# Fitting a minibinder to FhuR

How do you grip a surface that is oily and charged at once? That is our problem with FhuR, from Hyphomicrobiales, where aromatic and aliphatic side chains sit among arginines and histidines. A binder must cover the greasy parts while compensating any polar group it takes away from water.

Here is the target, possibly one domain of the full protein: MHDLYGEGLLNALFAGLFDIGRPDGQRRRAPLSRRKLRLVTDYIDAHCLGKIRLADLAGLTGLSETATSHAFKAATGVPPHRWQMQARVRKIQAMMAHEQASLGDIAEATGFFDQAHLTRVFKSIVGLTPGAWMAAHRRQ

And here is our starting minibinder, 66 residues long: MSEEERRRAEEERRALEKLAKLYERFRRGELSAKEARRELKKILEEHPQGGPAFDYFAIAFVEELQ

Computed backbone of the complex, before any changes:
């Protein structure tokens, strides 16, 4: 029973960041225009290393928080928090390609607990470790 | 859902419960930032697969520990 209580607190925390796991098949979804989608993705990309509130994205779209999350997923295939994590990984890739920073320094700069944490998340999204990715892309 | 997907989802749920309990203790003032960081490291090491929700919450928690 403590698991349900703990999960309830976790769900409340995630609802404050993004609308994850919330079913809403009853609401009519307004598709995002190309312009609004670009505004949201540009905002997430620009702020990917910090906290992003769903309310801020809703301000850009003119929709409710729930409708914004659903419309974003319909347009991109992923919820906003997954887009943010992918944007964070793209930042890591750029830093590895253009900077002499260690993976430990990159992890700190991009909000990960340490290099091991960064490596695991990078691999889960990219399919390769950072080292393997660098080896594959340096030969291009 | 494959058996591997079900197993990973269950592991993530257990890891998230540990993170949520640690976060509650930190917010209640039961742990210093240094102590919370040490406990967070243990959770990350115990759950090396993590998961999308787990890792997002872990990053948000790291930011609060700075």
């Amino acid at each position: 029973m403590h698991d349900l209580y703990g999960e309830g607190l976790l769900n409340a925390l995630f609802a404050g960041l993004f609308d994850i796991g919330r079913p809403d098949g009853q609401r009519r979804r307004a598709p995002l225009s190309r312009r609004k989608l670009r505004l949201v993705t540009d905002y997430i990309d620009a702020h990917c290393l910090g906290k992003i509130r769903l309310a801020d994205l809703a301000g850009l779209t003119g929709l409710s928080e729930t409708a914004t999350s659903h419309a974003f997923k319909a347009a991109t295939g992923v919820p906003p928090h997954r887009w943010q994590m992918q944007a964070r990984v793209r930042k890591i890739q750029a830093m590895m390609a253009h900077e002499q920073a260690s993976l430990g320094d990159i992890a700190e700069a991009t909000g990960f607990f340490d290099q091991a944490h960064l490596t695991r998340v990078f691999k889960s999204i990219v399919g390769l470790t950072p080292g393997a990715w660098m080896a594959a892309h340096r030969r291009q | 859902m494959s058996e591997e997907e079900r197993r990973r989802a269950e592991e993530e749920r257990r890891a998230l419960e540990k993170l949520a309990k640690l976060y509650e203790r930190f917010r209640r003032g039961e742990l210093s930032a240094k102590e919370a960081r040490r406990e967070l490291k243990k959770i990350l090491e115990e759950h090396p697969q993590g998961g999308p929700a787990f890792d997002y919450f872990a990053i948000a928690f790291v930011e609060e520990l700075q």

The binder's second helix lies against target Phe113, and the following loop reaches target Arg120. Its third helix crosses target His81, Met85 and their neighbours.

Every structure and binding effect here comes from computation, not experiment. Each candidate is made from the current lead, the best design so far, and its edits carry forward only if it improves on that lead.

## 1. L44Y + V62I

With L44Y + V62I, affinity for the target will probably fall sharply. In the starting binder, Leu44 on the second helix touches target Phe113 and His117, while Val62 on the third also meets Phe113. The candidate cannot be placed reliably. Both replacements are bulkier, so crowding is plausible, though we cannot blame either alone.

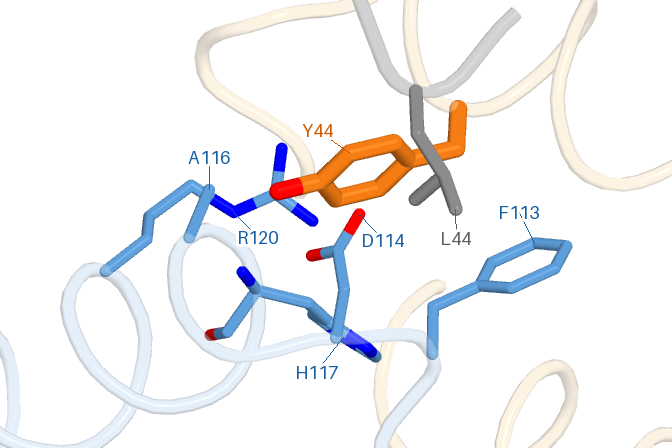
L44Y near target Phe113, His117 and Arg120, with the old side chain gray, the new one orange and target residues blue. These views use one predicted model apiece and draw its polar contacts as dashes; a bond that most other predictions lack is treated as absent in the text.

## 2. L44D

Following L44D, the complex is predicted to be far less stable. With target Arg120 nearby, you might expect a carboxylate to help, but no dependable binding arrangement emerges. Aspartate probably takes away leucine's cover of target Phe113 and His117 while adding a charge that is costly to bury.

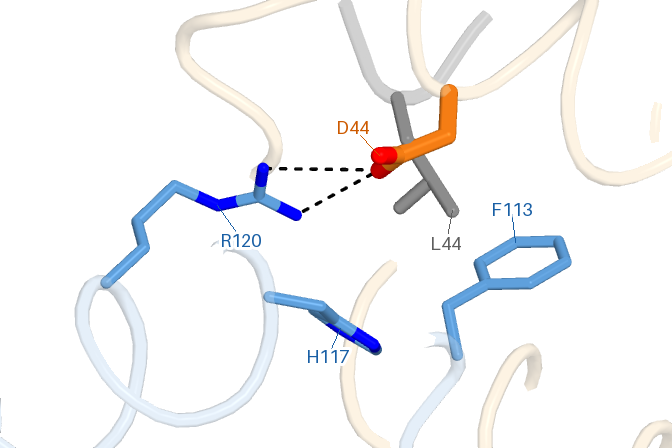
L44D beside target Phe113, His117 and Arg120.

## 3. L44Q + E64Q

Checked in silico, L44Q + E64Q looks like a major downgrade. Binder Glu64, on the third helix, only grazes target Lys51 beforehand, and the new contacts are uncertain. The edits are not separated, but the earlier candidates make me suspect the loss of Leu44, since even an uncharged amide is a poor substitute for hydrocarbon.

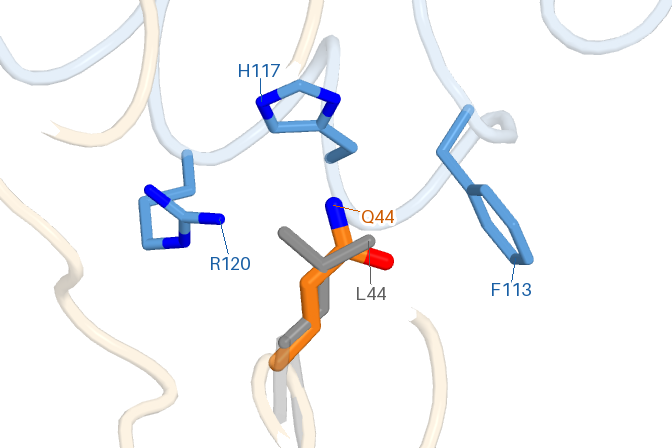
L44Q laid onto the earlier pose, with target Phe113, His117 and Arg120.

## 4. L40A

Note that L40A is expected to weaken the complex greatly. Binder Leu40 sits one helical turn from Leu44 and also rests against target Phe113. With alanine, the binder's placement becomes doubtful. A methyl group is nonpolar but presumably too short to reach the ring. The starting design remains the current lead.

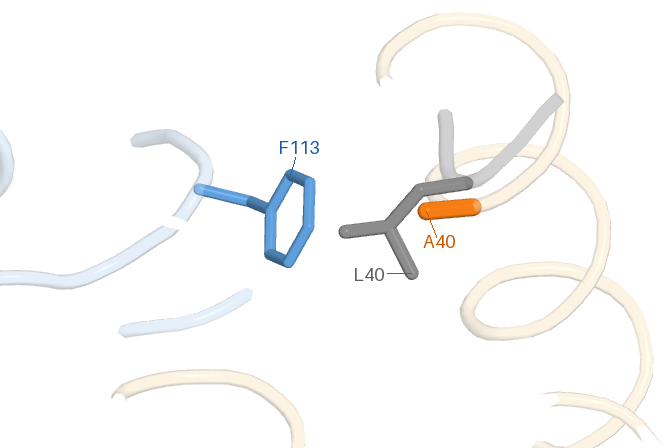
L40A beside target Phe113.

## 5. A53E + F57L

With A53E + F57L, affinity will probably increase. Both positions are on the binder's third helix. Ala53 has no lasting target contact, whereas Glu53 makes a hydrogen bond to target His81 and a salt bridge to Arg82. Leu57 touches target Leu13, as the phenylalanine does.

The new polar pairing is the natural explanation, although the leucine may contribute. We carry both edits into the current lead.

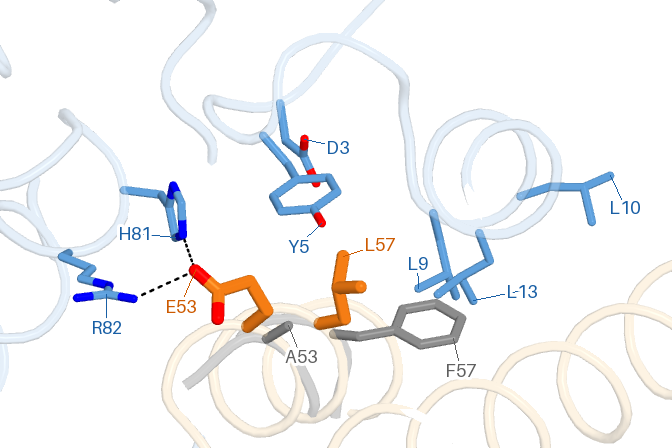
A53E + F57L, with target Leu13, His81 and Arg82.

## 6. R37Y + E53K

Following R37Y + E53K, the modelled complex is much less stable. In the current lead, second-helix Arg37 lies against target Phe113 and hydrogen-bonds to its backbone, while Glu53 engages target His81 and Arg82. We have no trustworthy geometry for the candidate. Lysine could be repelled by Arg82, and tyrosine could forfeit the backbone bond.

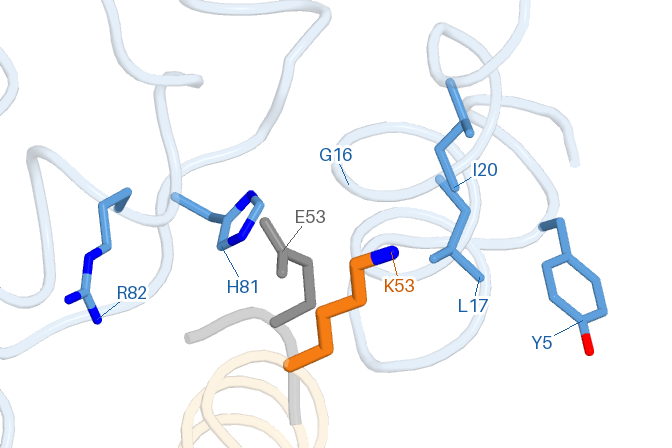
E53K near target Tyr5, His81 and Arg82.

## 7. I59V

On computational checking, I59V looks like a downgrade. Binder Ile59, on the third helix, nestles among target Met85, Arg88, Gly111 and Phe112. Valine, one carbon smaller, keeps these contacts except Arg88. Elsewhere, the backbone of binder Gln49 loses its hydrogen bond to target Arg120. My reading is that an underfilled pocket seats the binder less well.

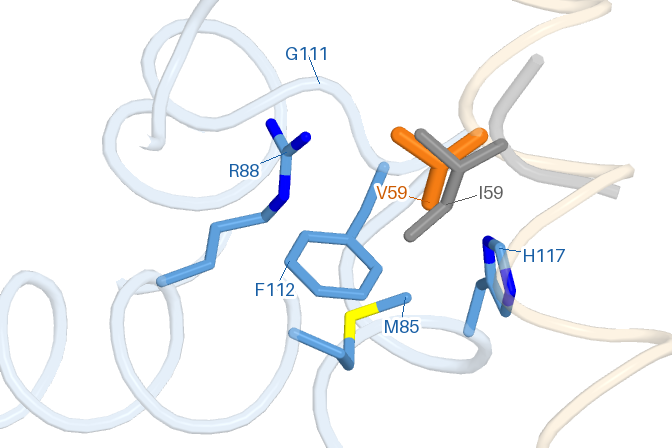
I59V among target Met85, Arg88, Gly111 and Phe112.

## 8. I59S

I59S is expected to weaken the complex severely. Here the prediction no longer settles on a convincing arrangement. Serine is smaller than valine and polar too, so it probably leaves the pocket by target Met85 and Phe112 largely empty.

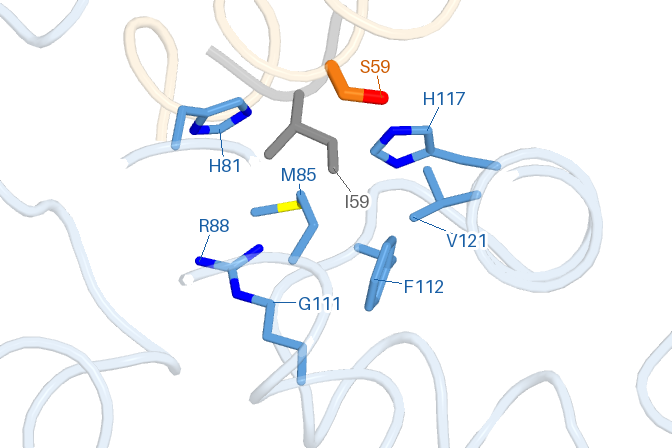
I59S among target Met85, Arg88, Phe112 and His117.

## 9. G51K

In the event of G51K, affinity will probably drop steeply. Gly51, in the binder's loop, only brushes target Arg120, and lysine finds no steady partner. Look elsewhere, though: binder Arg37 loses its hydrogen bond to the target Phe113 backbone, and binder Gln49 its backbone bond to Arg120. Perhaps the loop needs glycine's conformational freedom, or a positive charge is unwelcome near that arginine.

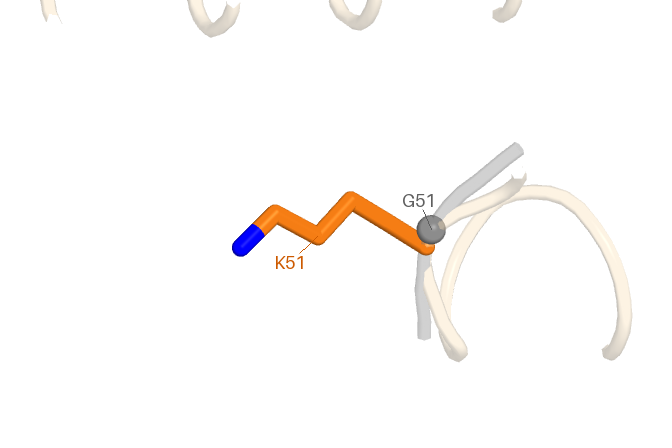
G51K, with no target residue close enough to be drawn.

## 10. Y23R

Following Y23R, the complex is predicted to be more stable. On the binder's first helix, Tyr23 leans on target Leu10, whereas arginine makes only glancing contact with target Tyr5. That exchange does not explain the gain. The binder also shifts on the target, which may improve the fit elsewhere. Y23R joins A53E + F57L in the current lead.

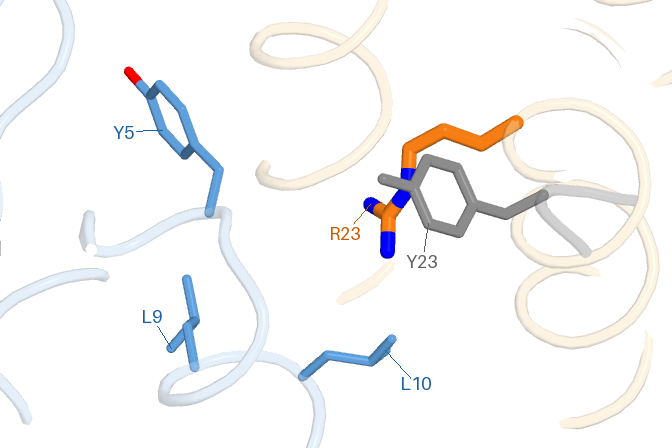
Y23R near target Tyr5, Leu9 and Leu10.

## 11. Y56F + I59L

In silico, Y56F + I59L looks like a large step down. Binder Tyr56, on the third helix, touches target Leu4, Tyr5, His81, Gln84 and Met85, and hydrogen-bonds to Gln84. Phenylalanine, lacking the hydroxyl, loses Gln84 and Leu4 altogether.

Leu59 keeps isoleucine's neighbours. That makes the hydroxyl a suspect, but leucine branches differently and may fit the same pocket less snugly.

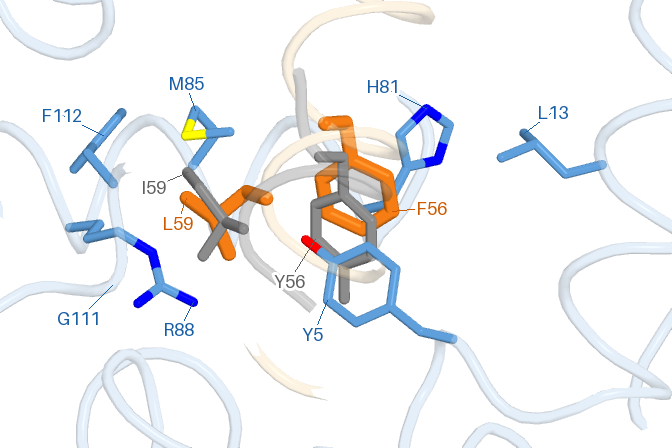
Y56F + I59L, with target Tyr5, His81, Met85 and Phe112.

## 12. R37F

Note that R37F is expected to weaken the complex. Binder Arg37 and its replacement both lie against target Phe113, and the current lead no longer shows the earlier backbone hydrogen bond there. So the contacts leave this unexplained. Possibly a flexible chain with a water-friendly tip suits the spot better than a rigid ring.

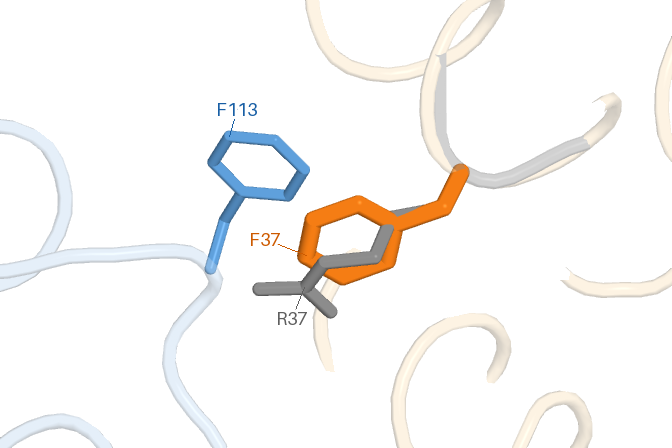
R37F beside target Phe113, with the old binder laid onto the new pose.

## 13. V62P

With V62P, affinity will probably decrease a great deal. Binder Val62 touches target Phe113, but we cannot say where the proline candidate sits. Proline lacks the amide hydrogen that helical bonding uses, so it may distort the third helix as well as altering that contact.

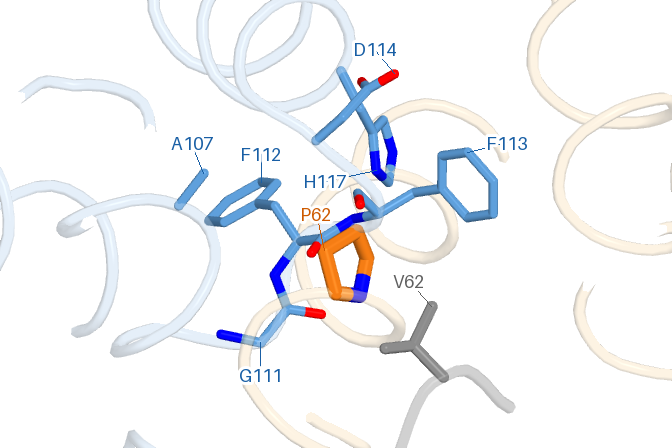
V62P laid onto the earlier pose, near target Gly111, Phe112 and Phe113.

## 14. R37Y

Following R37Y alone, the computed complex is less stable. Tyrosine keeps arginine's contact with target Phe113, so again a ring falls short with no visible lost partner. The loss is milder than with R37Y + E53K, which suggests that the charge reversal adds damage there, although the two candidates come from different leads.

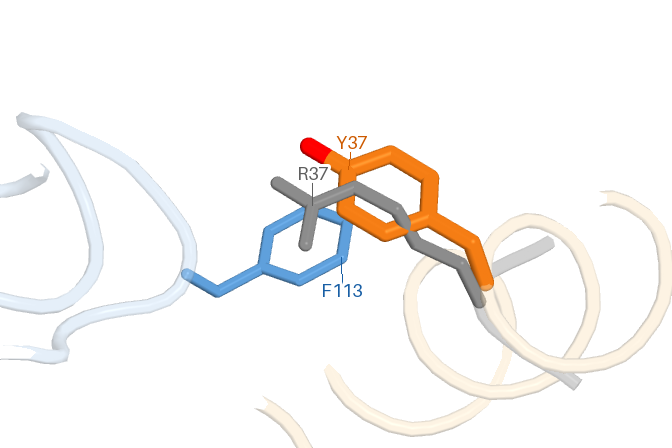
R37Y beside target Phe113.

## 15. K41R

Checked in silico, K41R looks like a wash. At this position on the binder's second helix, lysine and arginine both rest against target Phe113. Each offers a hydrocarbon stem with a positive tip, which probably makes them interchangeable. The current lead keeps Lys41.

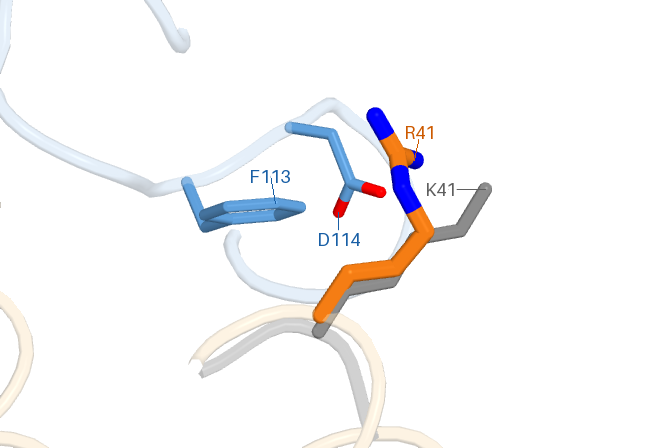
K41R near target Phe113 and Asp114.

## 16. K41E + I59M

K41E + I59M is expected to weaken the complex substantially. The new contacts are too uncertain to read. Glutamate shortens a side chain that meets target Phe113 and brings negative charge near target Asp114. Methionine puts a flexible, unbranched chain where isoleucine fills the pocket by target Met85. Either or both could be responsible.

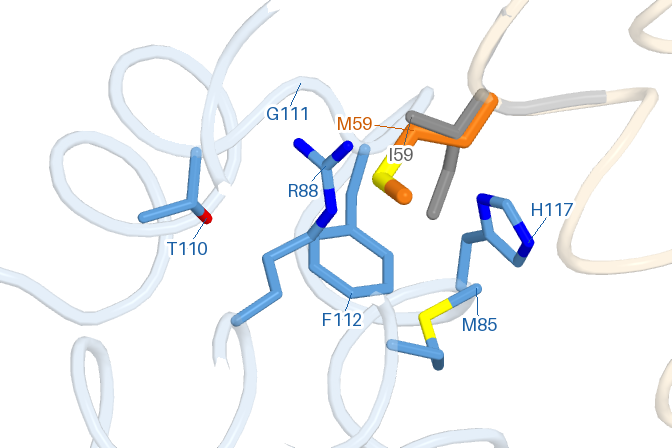
I59M laid onto the earlier pose, among target Met85, Arg88, Gly111 and Phe112.

## 17. G50Q + Y56V

With G50Q + Y56V, affinity will probably be far lower. Binder loop position 50 skims target Arg120 before and after. Val56 still touches target His81 and Met85, but loses tyrosine's reach to Leu4, Tyr5 and Gln84. Binder Glu53 also loses its hydrogen bond to His81. The missing ring and hydroxyl seem the likelier cause, though replacing a loop glycine could matter too.

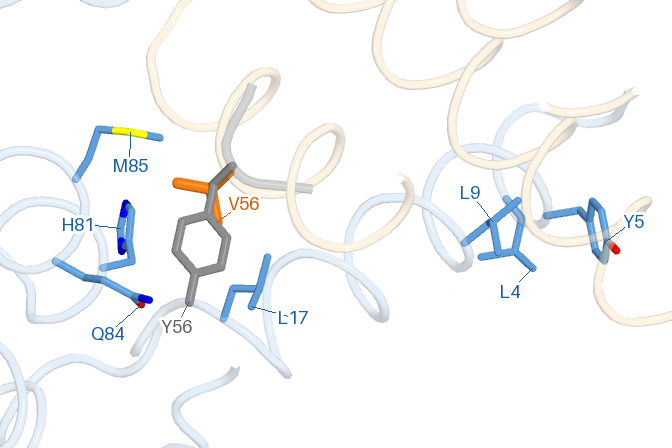
Y56V among target Leu4, Tyr5, His81, Gln84 and Met85.

## What FhuR asks of a binder

The best design overall carries Y23R + A53E + F57L and is predicted to bind far better than the start.

Here is its sequence: MSEEERRRAEEERRALEKLAKLRERFRRGELSAKEARRELKKILEEHPQGGPEFDYLAIAFVEELQ

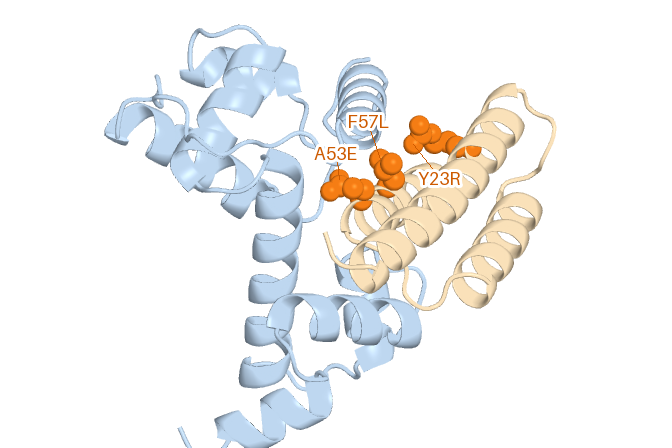
The final complex, with the target pale blue, the binder pale orange and the side chains changed by Y23R + A53E + F57L as orange spheres.

So what do the predictions favor? Around target Phe113, they favor well-fitted aliphatic side chains, binder Leu40, Leu44 and Val62, along with arginine at 37 and lysine or arginine at 41. In the pocket by target Met85 and Phe112, they favor Ile59, with binder Tyr56 nearby offering a broad ring and a hydroxyl for target Gln84.

Acids answer the target's arginines: binder Glu53 pairs with Arg82, Asp55 with Arg120 and Glu63 with Arg88, though only the first of these positions is tested. The binder's loop also holds Arg120 through the backbone of Pro48 and Gln49, apparently helped by Gly51. Binder Arg23 is favored over tyrosine, perhaps indirectly.

The predictions advise against shrinking the hydrophobic side chains at binder positions 40 and 59, making 44 or 59 polar, or putting phenylalanine or tyrosine at 37. They also argue against proline at 62, lysine at 51 and, less certainly, a positive charge facing target Arg82.